Mutating a minibinder against a bacterial nucleoside triphosphate pyrophosphatase

Target sequence: MNVILGSRSPGRKKILTQMGYRFTVMDPNIDEKSIRNKNPKKLVVDIAYAKASVLLPKIKKPSILITTDTVVYCNNKIIEKPKDKKEAEKFLRLYIKYPAKTVTAILATNTINKKQKHGIDIATIWFHTIPKEIIKQLANQERVLTCAGGFYIDDPVLQKYVLKIDGTIESIIGLPIELTEKLIAEVST

Starting binder sequence: MDKKLLEELGKKLLKLQSKKFFTKKDREEFKKTVIEAFKEFGDNPEDFSKYGIYAVKKAAKPKKPTEDDIKAVYYAVDEIKFNLLDQ

A model of the two together, with the target as the first chain:
């Protein structure tokens, strides 16, 4: 059955490829900022469903559509993509004291039987104290402006300052393997 | 003040810091311990941090806790705040 990833994230594409899936990509291109909730779990679920609602009418072949959203939660704040490198620096300074939680929703939709199943994955990253010069170096990259939380975990410089992870690297990138496989199976039956 | 619960909190926070990767069982036990201690010692998450720091310092004796040991307290504070969102 055809698999469609409703995300342009390079990290999610790479993970889904590593999981052994053949798939195509569709960009939901929704105004995510119009969707608000102070509970990060509810927020990412709502956004994943909104993405599916825009993409589903455009799908003509029998398919399993995967839509996702990820935010970072840190010290009572939902942290999305930074608007500029100065904001990315500000986010990195928050992580010196408080851990960064990635909150990810995965939604699988089967276009034949109309089944939809979602789940939530939470991973937590602790950082060592990151020197000021390293914060500037990390934030001075175009890629961090496209990442929720203002960082990407596979950055070799950042990894030197990772103290502890509760979860998996794939969860932090935004496509939790176990959850994604479970949801695909659940909508396929 | 429940000194036994405070001692348990300090030991659990230091044990959290000694592990690089959590199992699901570790996370459940950590969450349970932190929520129980919050009910006993905290009116709010920031006040809880004071008890958490004291607990870690006491459990670390005769050594001083490391900077990373103290961060375990703030992980507990963040877990409390995150758990309150579901209420």
């Amino acid at each position: 059955m055809n698999v469609i990833l409703g995300s342009r994230s390079p990290g999610r594409k790479k993970i889904l490829t590593q999981m052994g899936y053949r798939f195509t990509v569709m960009d939901p291109n929704i105004d995510e900022k119009s969707i608000r909730n102070k509970n990060p779990k509810k927020l990412v679920v709502d956004i994943a469903y909104a993405k599916a609602s825009v993409l589903l009418p455009k799908i003509k072949k029998p398919s399993i559509l995967i839509t996702t959203d990820t935010v970072v939660y840190c010290n009572n704040k939902i942290i999305e993509k930074p608007k500029d490198k100065k904001e990315a620096e500000k986010f990195l300074r928050l992580y010196i004291k408080y851990p960064a939680k990635t909150v990810t929703a995965i939604l699988a939709t089967n276009t034949i039987n109309k089944k939809q199943k979602h789940g939530i994955d939470i991973a937590t990253i602790w950082f060592h104290t990151i020197p000021k010069e390293i914060i500037k170096q990390l934030a001075n990259q175009e890629r961090v402006l496209t990442c929720a939380g203002g960082f990407y975990i596979d950055d070799p410089v950042l990894q030197k300052y990772v103290l502890k992870i509760d979860g998996t690297i794939e969860s932090i990138i935004g496509l939790p393997i176990e959850l994604t496989e479970k949801l695909i199976a659940e909508v396929s039956t | 003040m429940d000194k036994k619960l405070l001692e348990e909190l300090g030991k659990k926070l230091l044990k959290l810091q000694s592990k690089k990767f959590f199992t699901k069982k570790d996370r459940e036990e950590f969450k349970k311990t932190v929520i129980e201690a919050f009910k006993e010692f905290g009116d709010n998450p920031e006040d809880f941090s004071k008890y958490g720091i004291y607990a870690v310092k006491k459990a670390a004796k005769p050594k001083k806790p490391t900077e990373d040991d103290i961060k375990a307290v703030y992980y507990a504070v963040d877990e409390i705040k995150f758990n309150l969102l579901d209420q």

All structures and binding outcomes here are computed predictions, not measurements.

1. Does D78E damage the interface with the target? Yes, predicted binding suffers. In the starting design, the first incumbent, D78 on binder helix 4 rests against target Y73 and P99 and hydrogen-bonds to the backbone of target N75. With glutamate, no reliable complex emerges. The charge is unchanged, so the extra length is the likely problem. The mutation is dropped.

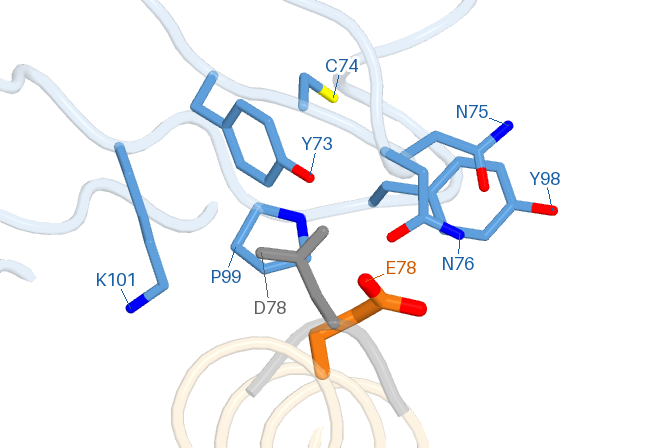
D78E near target Y73, N75 and P99, with the old side chain gray, the new one orange and target residues blue. Dashes in these pictures mark polar contacts in a single prediction; some don't hold up in repeat predictions, and the text doesn't count them.

2. Should I worry that Q17L+Y75I+K81M might wreck binding? Yes, binding is predicted to worsen. Binder Q17, on helix 1, only grazes target W126, L163 and K164. On helix 4, Y75 lies against target P99, T124 and W126, and K81 hydrogen-bonds to target N75. The variant cannot be placed with confidence. Losing the broad ring or the hydrogen bond could matter, but the effects cannot be separated, and none of these mutations is kept.

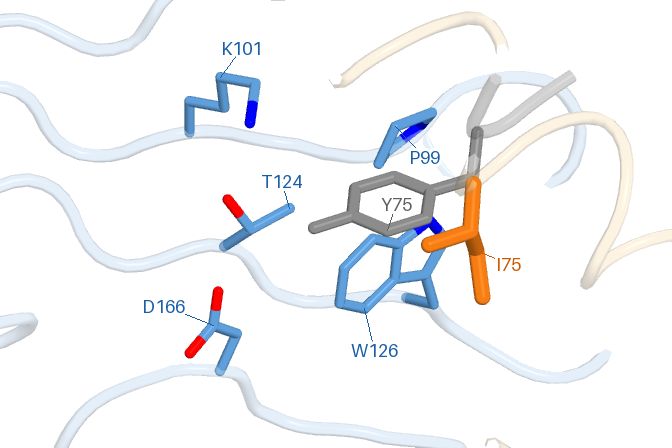
Y75I with target P99, K101, T124, W126 and D166.

3. Does binding drop with F22H+R27M+Y74N? Yes, in the model it drops. Binder loop residue F22 packs against target K164 and D166, R27 on helix 2 forms a salt bridge with that same D166, and Y74 on helix 4 covers target K97 and Y98. The variant's position is uncertain. Methionine cannot form the salt bridge and asparagine offers less surface than tyrosine, though no single mutation can be blamed. The incumbent stays.

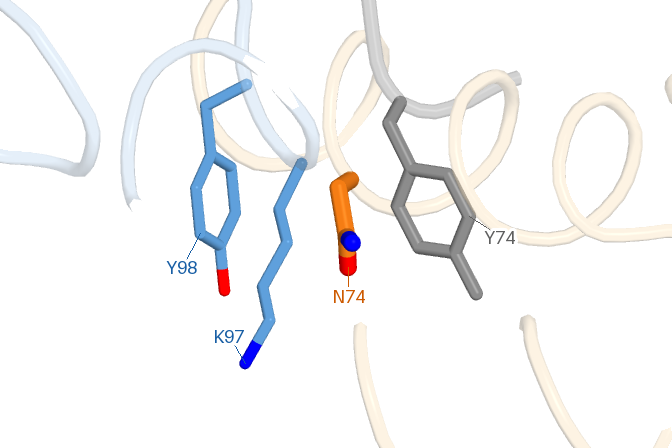
Y74N beside target K97 and Y98.

4. Does F82L tighten or loosen the modelled complex? It tightens it. F82, on binder helix 4, touches target P40, K41, Y73, K101, V103 and I122, while leucine keeps only P40, Y73 and K101. Elsewhere, binder K71 gains packing on target P99 and W126, binder Y75 trades P99 for K101, binder D78 leaves P99, and binder K81 loses its bond to target N75. Perhaps a smaller hydrophobic side chain lets the helix settle better. This variant becomes the incumbent.

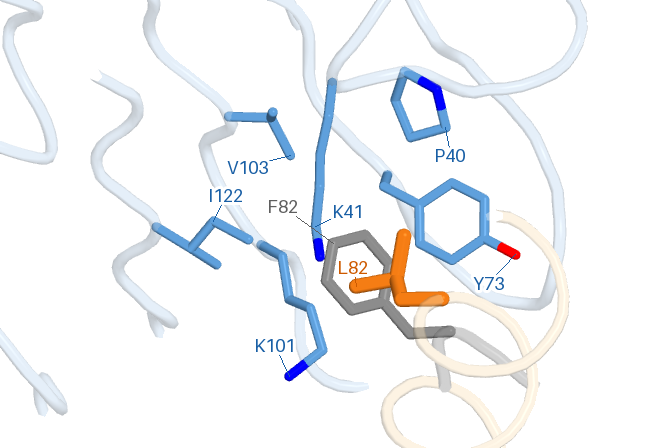
F82L among target P40, K41, Y73, K101, V103 and I122.

5. Is L16E harmful to the interface? Yes, predicted binding suffers badly. L16, on binder helix 1, only brushes target K164 in the incumbent, and the variant has no dependable placement. So light a contact does not explain the loss. Leucine may support the binder's own fold in a way that a charged residue cannot. It stays.

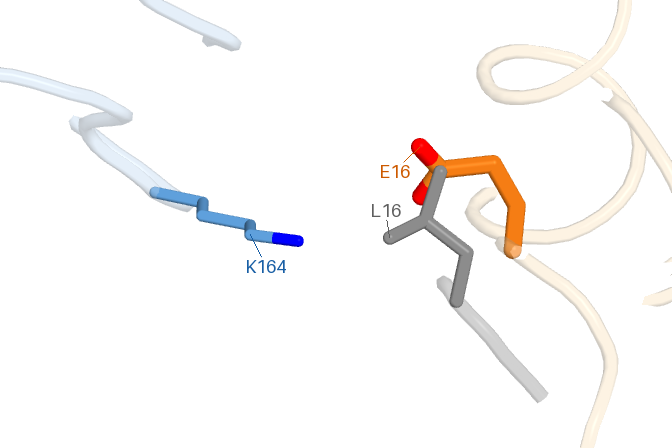
L16E next to target K164.

6. Is there reason to fear for binding with K19A+E67Q+L82K? Yes, it is predicted to become much worse. Binder loop residue K19 hardly reaches target K164, and E67 on helix 4 has no lasting target contact. L82 sits against target P40, Y73 and K101. No trustworthy complex is found. A positive charge in that greasy spot beside a target lysine is a plausible cause, but it is not tested alone. The variant is discarded.

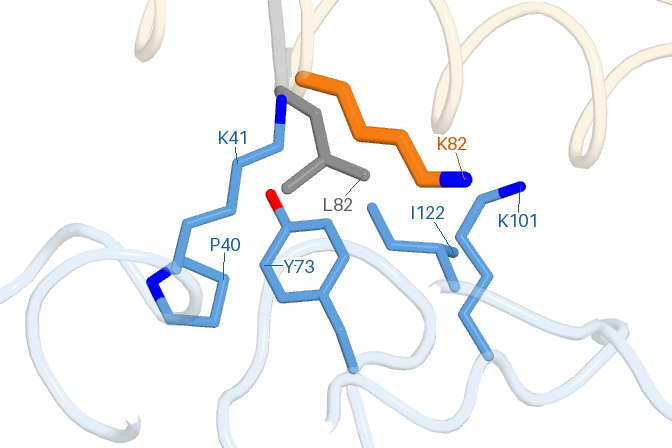
L82K, laid onto the incumbent's pose, with target P40, K41, Y73, K101 and I122.

7. Does E79W make binding fall? Yes, the model has it falling sharply. E79, on binder helix 4, packs against target K101 and forms a salt bridge with it. Tryptophan cannot pair with that charge, and the variant finds no convincing placement. In this sequence, the ring apparently does not make up for the lost pairing. The incumbent is unchanged.

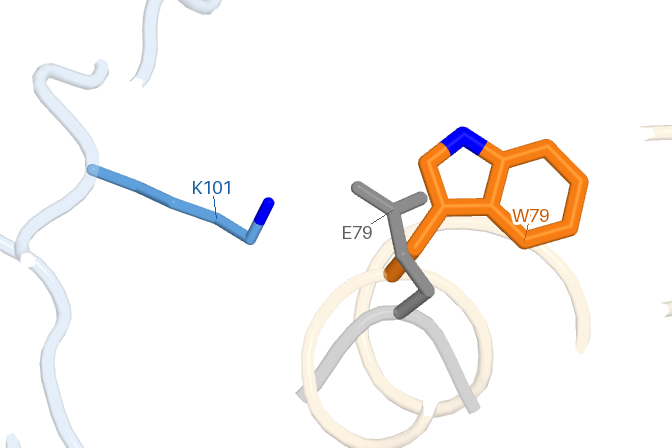
E79W beside target K101.

8. In the model, is the complex tighter or looser with D78F? It is much looser. In the incumbent, binder D78 packs against target Y73 and hydrogen-bonds to the backbone of the target loop at N75 and N76. Phenylalanine is bulkier and cannot make those bonds, and the variant's position is unresolved. As with glutamate, the result suggests that the site suits a short polar side chain. Aspartate stays.

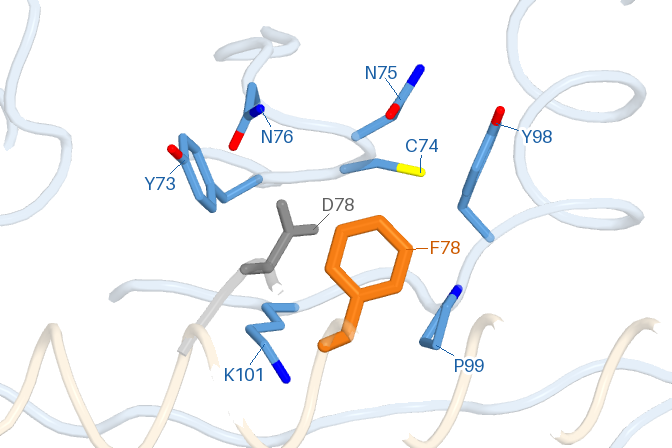
D78F near target Y73, C74, N75 and N76.

9. Can you tell me whether K71S hurts the interface? Yes, predicted binding suffers. K71, on binder helix 4, hydrogen-bonds to the backbone of target I96 and F127 while lying along target K97, P99 and W126. Serine makes a hydrogen bond to W126 but gives up the rest. It is probably too short to combine packing with reaching the backbone, and it is not kept.

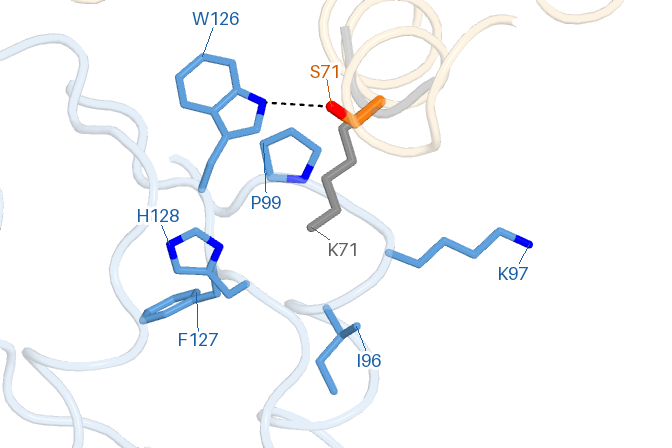
K71S with target I96, K97, P99, W126, F127 and H128.

10. Should I be concerned about binding with K81Y? No, it is expected to improve. At this helix 4 position, lysine and tyrosine both pack against target N76, and elsewhere binder Y75 loses contact with target K101. The contacts do not explain the gain, although a flat ring may offer the target loop a firmer surface than a flexible lysine does. The new incumbent carries K81Y and F82L.

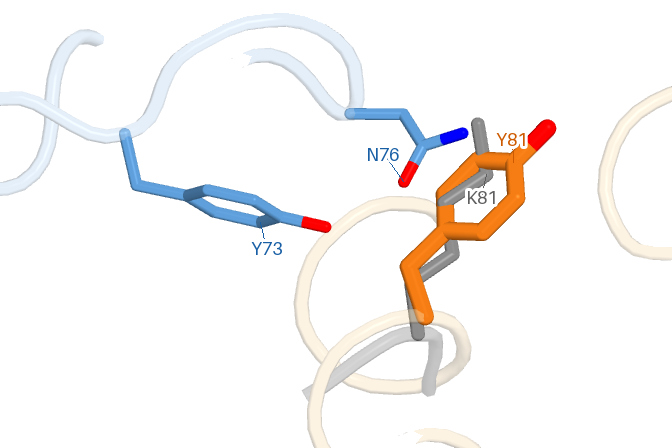
K81Y beside target Y73 and N76.

11. Does binding decline with F22I? No, the prediction holds about steady. Phenylalanine and isoleucine in this binder loop both pack against target D166, and binder A72 picks up contact with target W126. Either hydrophobic side chain seems adequate here. With no clear gain, the incumbent stays.

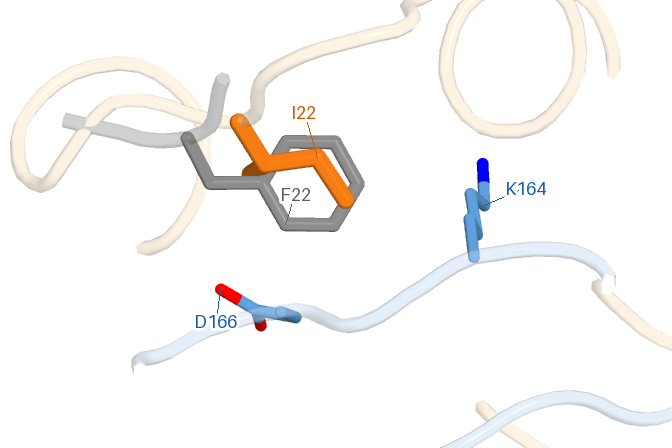
F22I near target K164 and D166.

12. Does D86F tighten or loosen the computed complex? It loosens it. D86, at the end of binder helix 4, hydrogen-bonds to target N39 and forms a salt bridge with target K41. Phenylalanine instead spreads over target K38, N39, P40 and Y73, with a backbone hydrogen bond to K41. Other nearby contacts form, but binder F22, D68 and K71 lose their packing on target D166, L163 and W126, respectively. The added surface seemingly cannot repay these losses and that of the charge pair, so D86 stays.

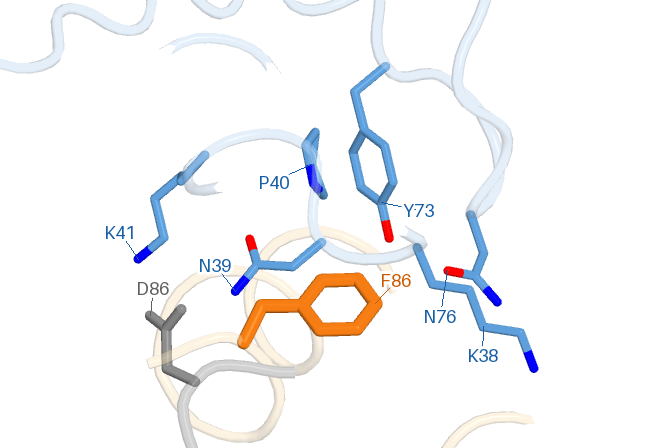
D86F with target K38, N39, P40, K41, Y73 and N76.

13. Does F22I+K58E+E79W damage the interface? No, predicted binding benefits. Where binder F22 touches only target D166, I22 also packs against W126 and K164 and makes a backbone-to-backbone hydrogen bond with target I165. Binder W79 exchanges the salt bridge for packing on target K101 and I122. Position 58, on binder helix 3, has no stable target contact either way. Binder Y75 and D78 also gain contact with K101, while binder Q17 loses its packing on W126. Alone, F22I is neutral and E79W very harmful, the latter before K81Y is present. The gain therefore seems to depend on the combination, and no single mutation earns the credit. All three enter the incumbent.

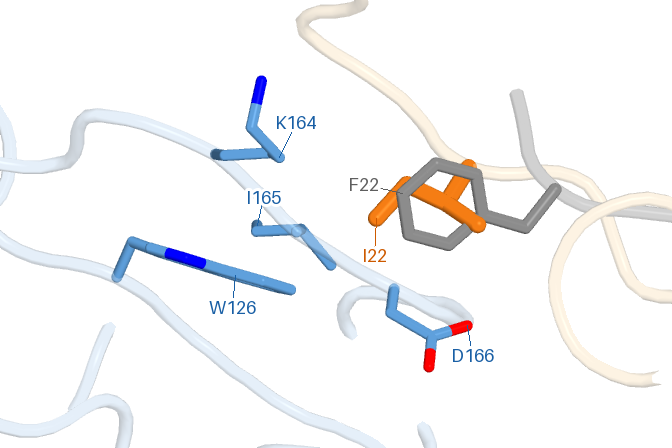
F22I with target W126, K164, I165 and D166.

14. Might D78E wreck binding in this new incumbent? Yes, binding is predicted to worsen greatly. Binder E78 still touches target Y73 and K101 and bonds to the N75 backbone, but it loses aspartate's bond to N76 and its packing on N75. Binder R27 loses packing on target D166, and binder Y75 loses P99 and its backbone bond to K101, despite new binder contacts with target K41 and K97. The longer side chain may push the helix out of position. It is dropped again.

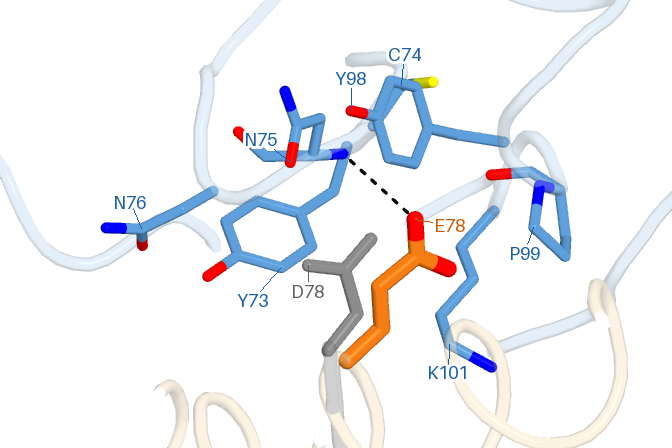
D78E near target Y73, N75, N76 and K101.

15. Does binding drop with L5K+S18K+K50E? Yes, it drops steeply in the model. Binder L5 on helix 1 and K50 on helix 3 make no persistent target contact, and S18 on helix 1 just skims target K164. The variant cannot be reliably positioned, and the contacts do not explain why. A disturbed binder fold or repulsion between K18 and target K164 is possible. None of these mutations is kept.

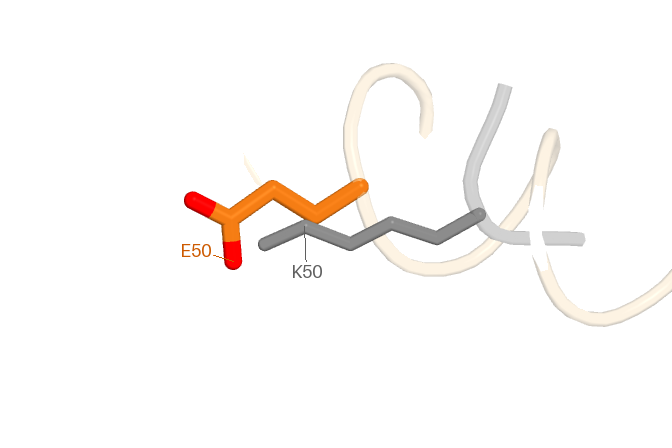
K50E, laid onto the incumbent's pose, with no target residue close enough to be drawn.

The best design overall is variant 13, which carries F22I+K58E+E79W+K81Y+F82L. It is predicted to bind far better than the starting design, with a confidently modelled interface.

Final binder sequence: MDKKLLEELGKKLLKLQSKKFITKKDREEFKKTVIEAFKEFGDNPEDFSKYGIYAVKEAAKPKKPTEDDIKAVYYAVDWIYLNLLDQ

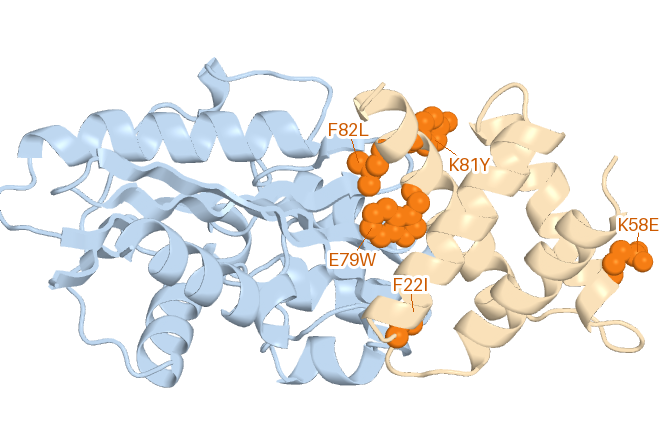
The whole final complex, with the target pale blue, the binder pale orange and side chains that differ from the start as orange spheres.

What does this target want from a binder? The predictions favor an interface carried mainly by binder helix 4. They favor a long lysine at 71 to reach the backbone of target I96 and F127, a short aspartate at 78 for the target's N75 and N76 loop, and an aspartate at 86 for target N39 and K41. Leucine is preferred to phenylalanine at binder position 82, against target P40, Y73 and K101, and tyrosine to lysine at 81, against target Y73 and N76. Tryptophan at binder position 79, over target K101 and I122, is favored only alongside the other final mutations.

Binder Y74 and Y75 supply broad rings for the target surface around K97, Y98, P99 and W126. Binder loop residues 20 and 22 pair with the backbone of target I165, with a hydrophobic side chain at 22, and binder R27 meets target D166. Y74, Y75 and R27 are only ever changed in groups, so their individual importance is less certain.

The predictions argue against lengthening or enlarging binder residue 78, shortening 71, trading the charge at 86 for a ring, or putting glutamate at 16. They also warn against assuming that more contact is better, or that residues with little target contact are free to change.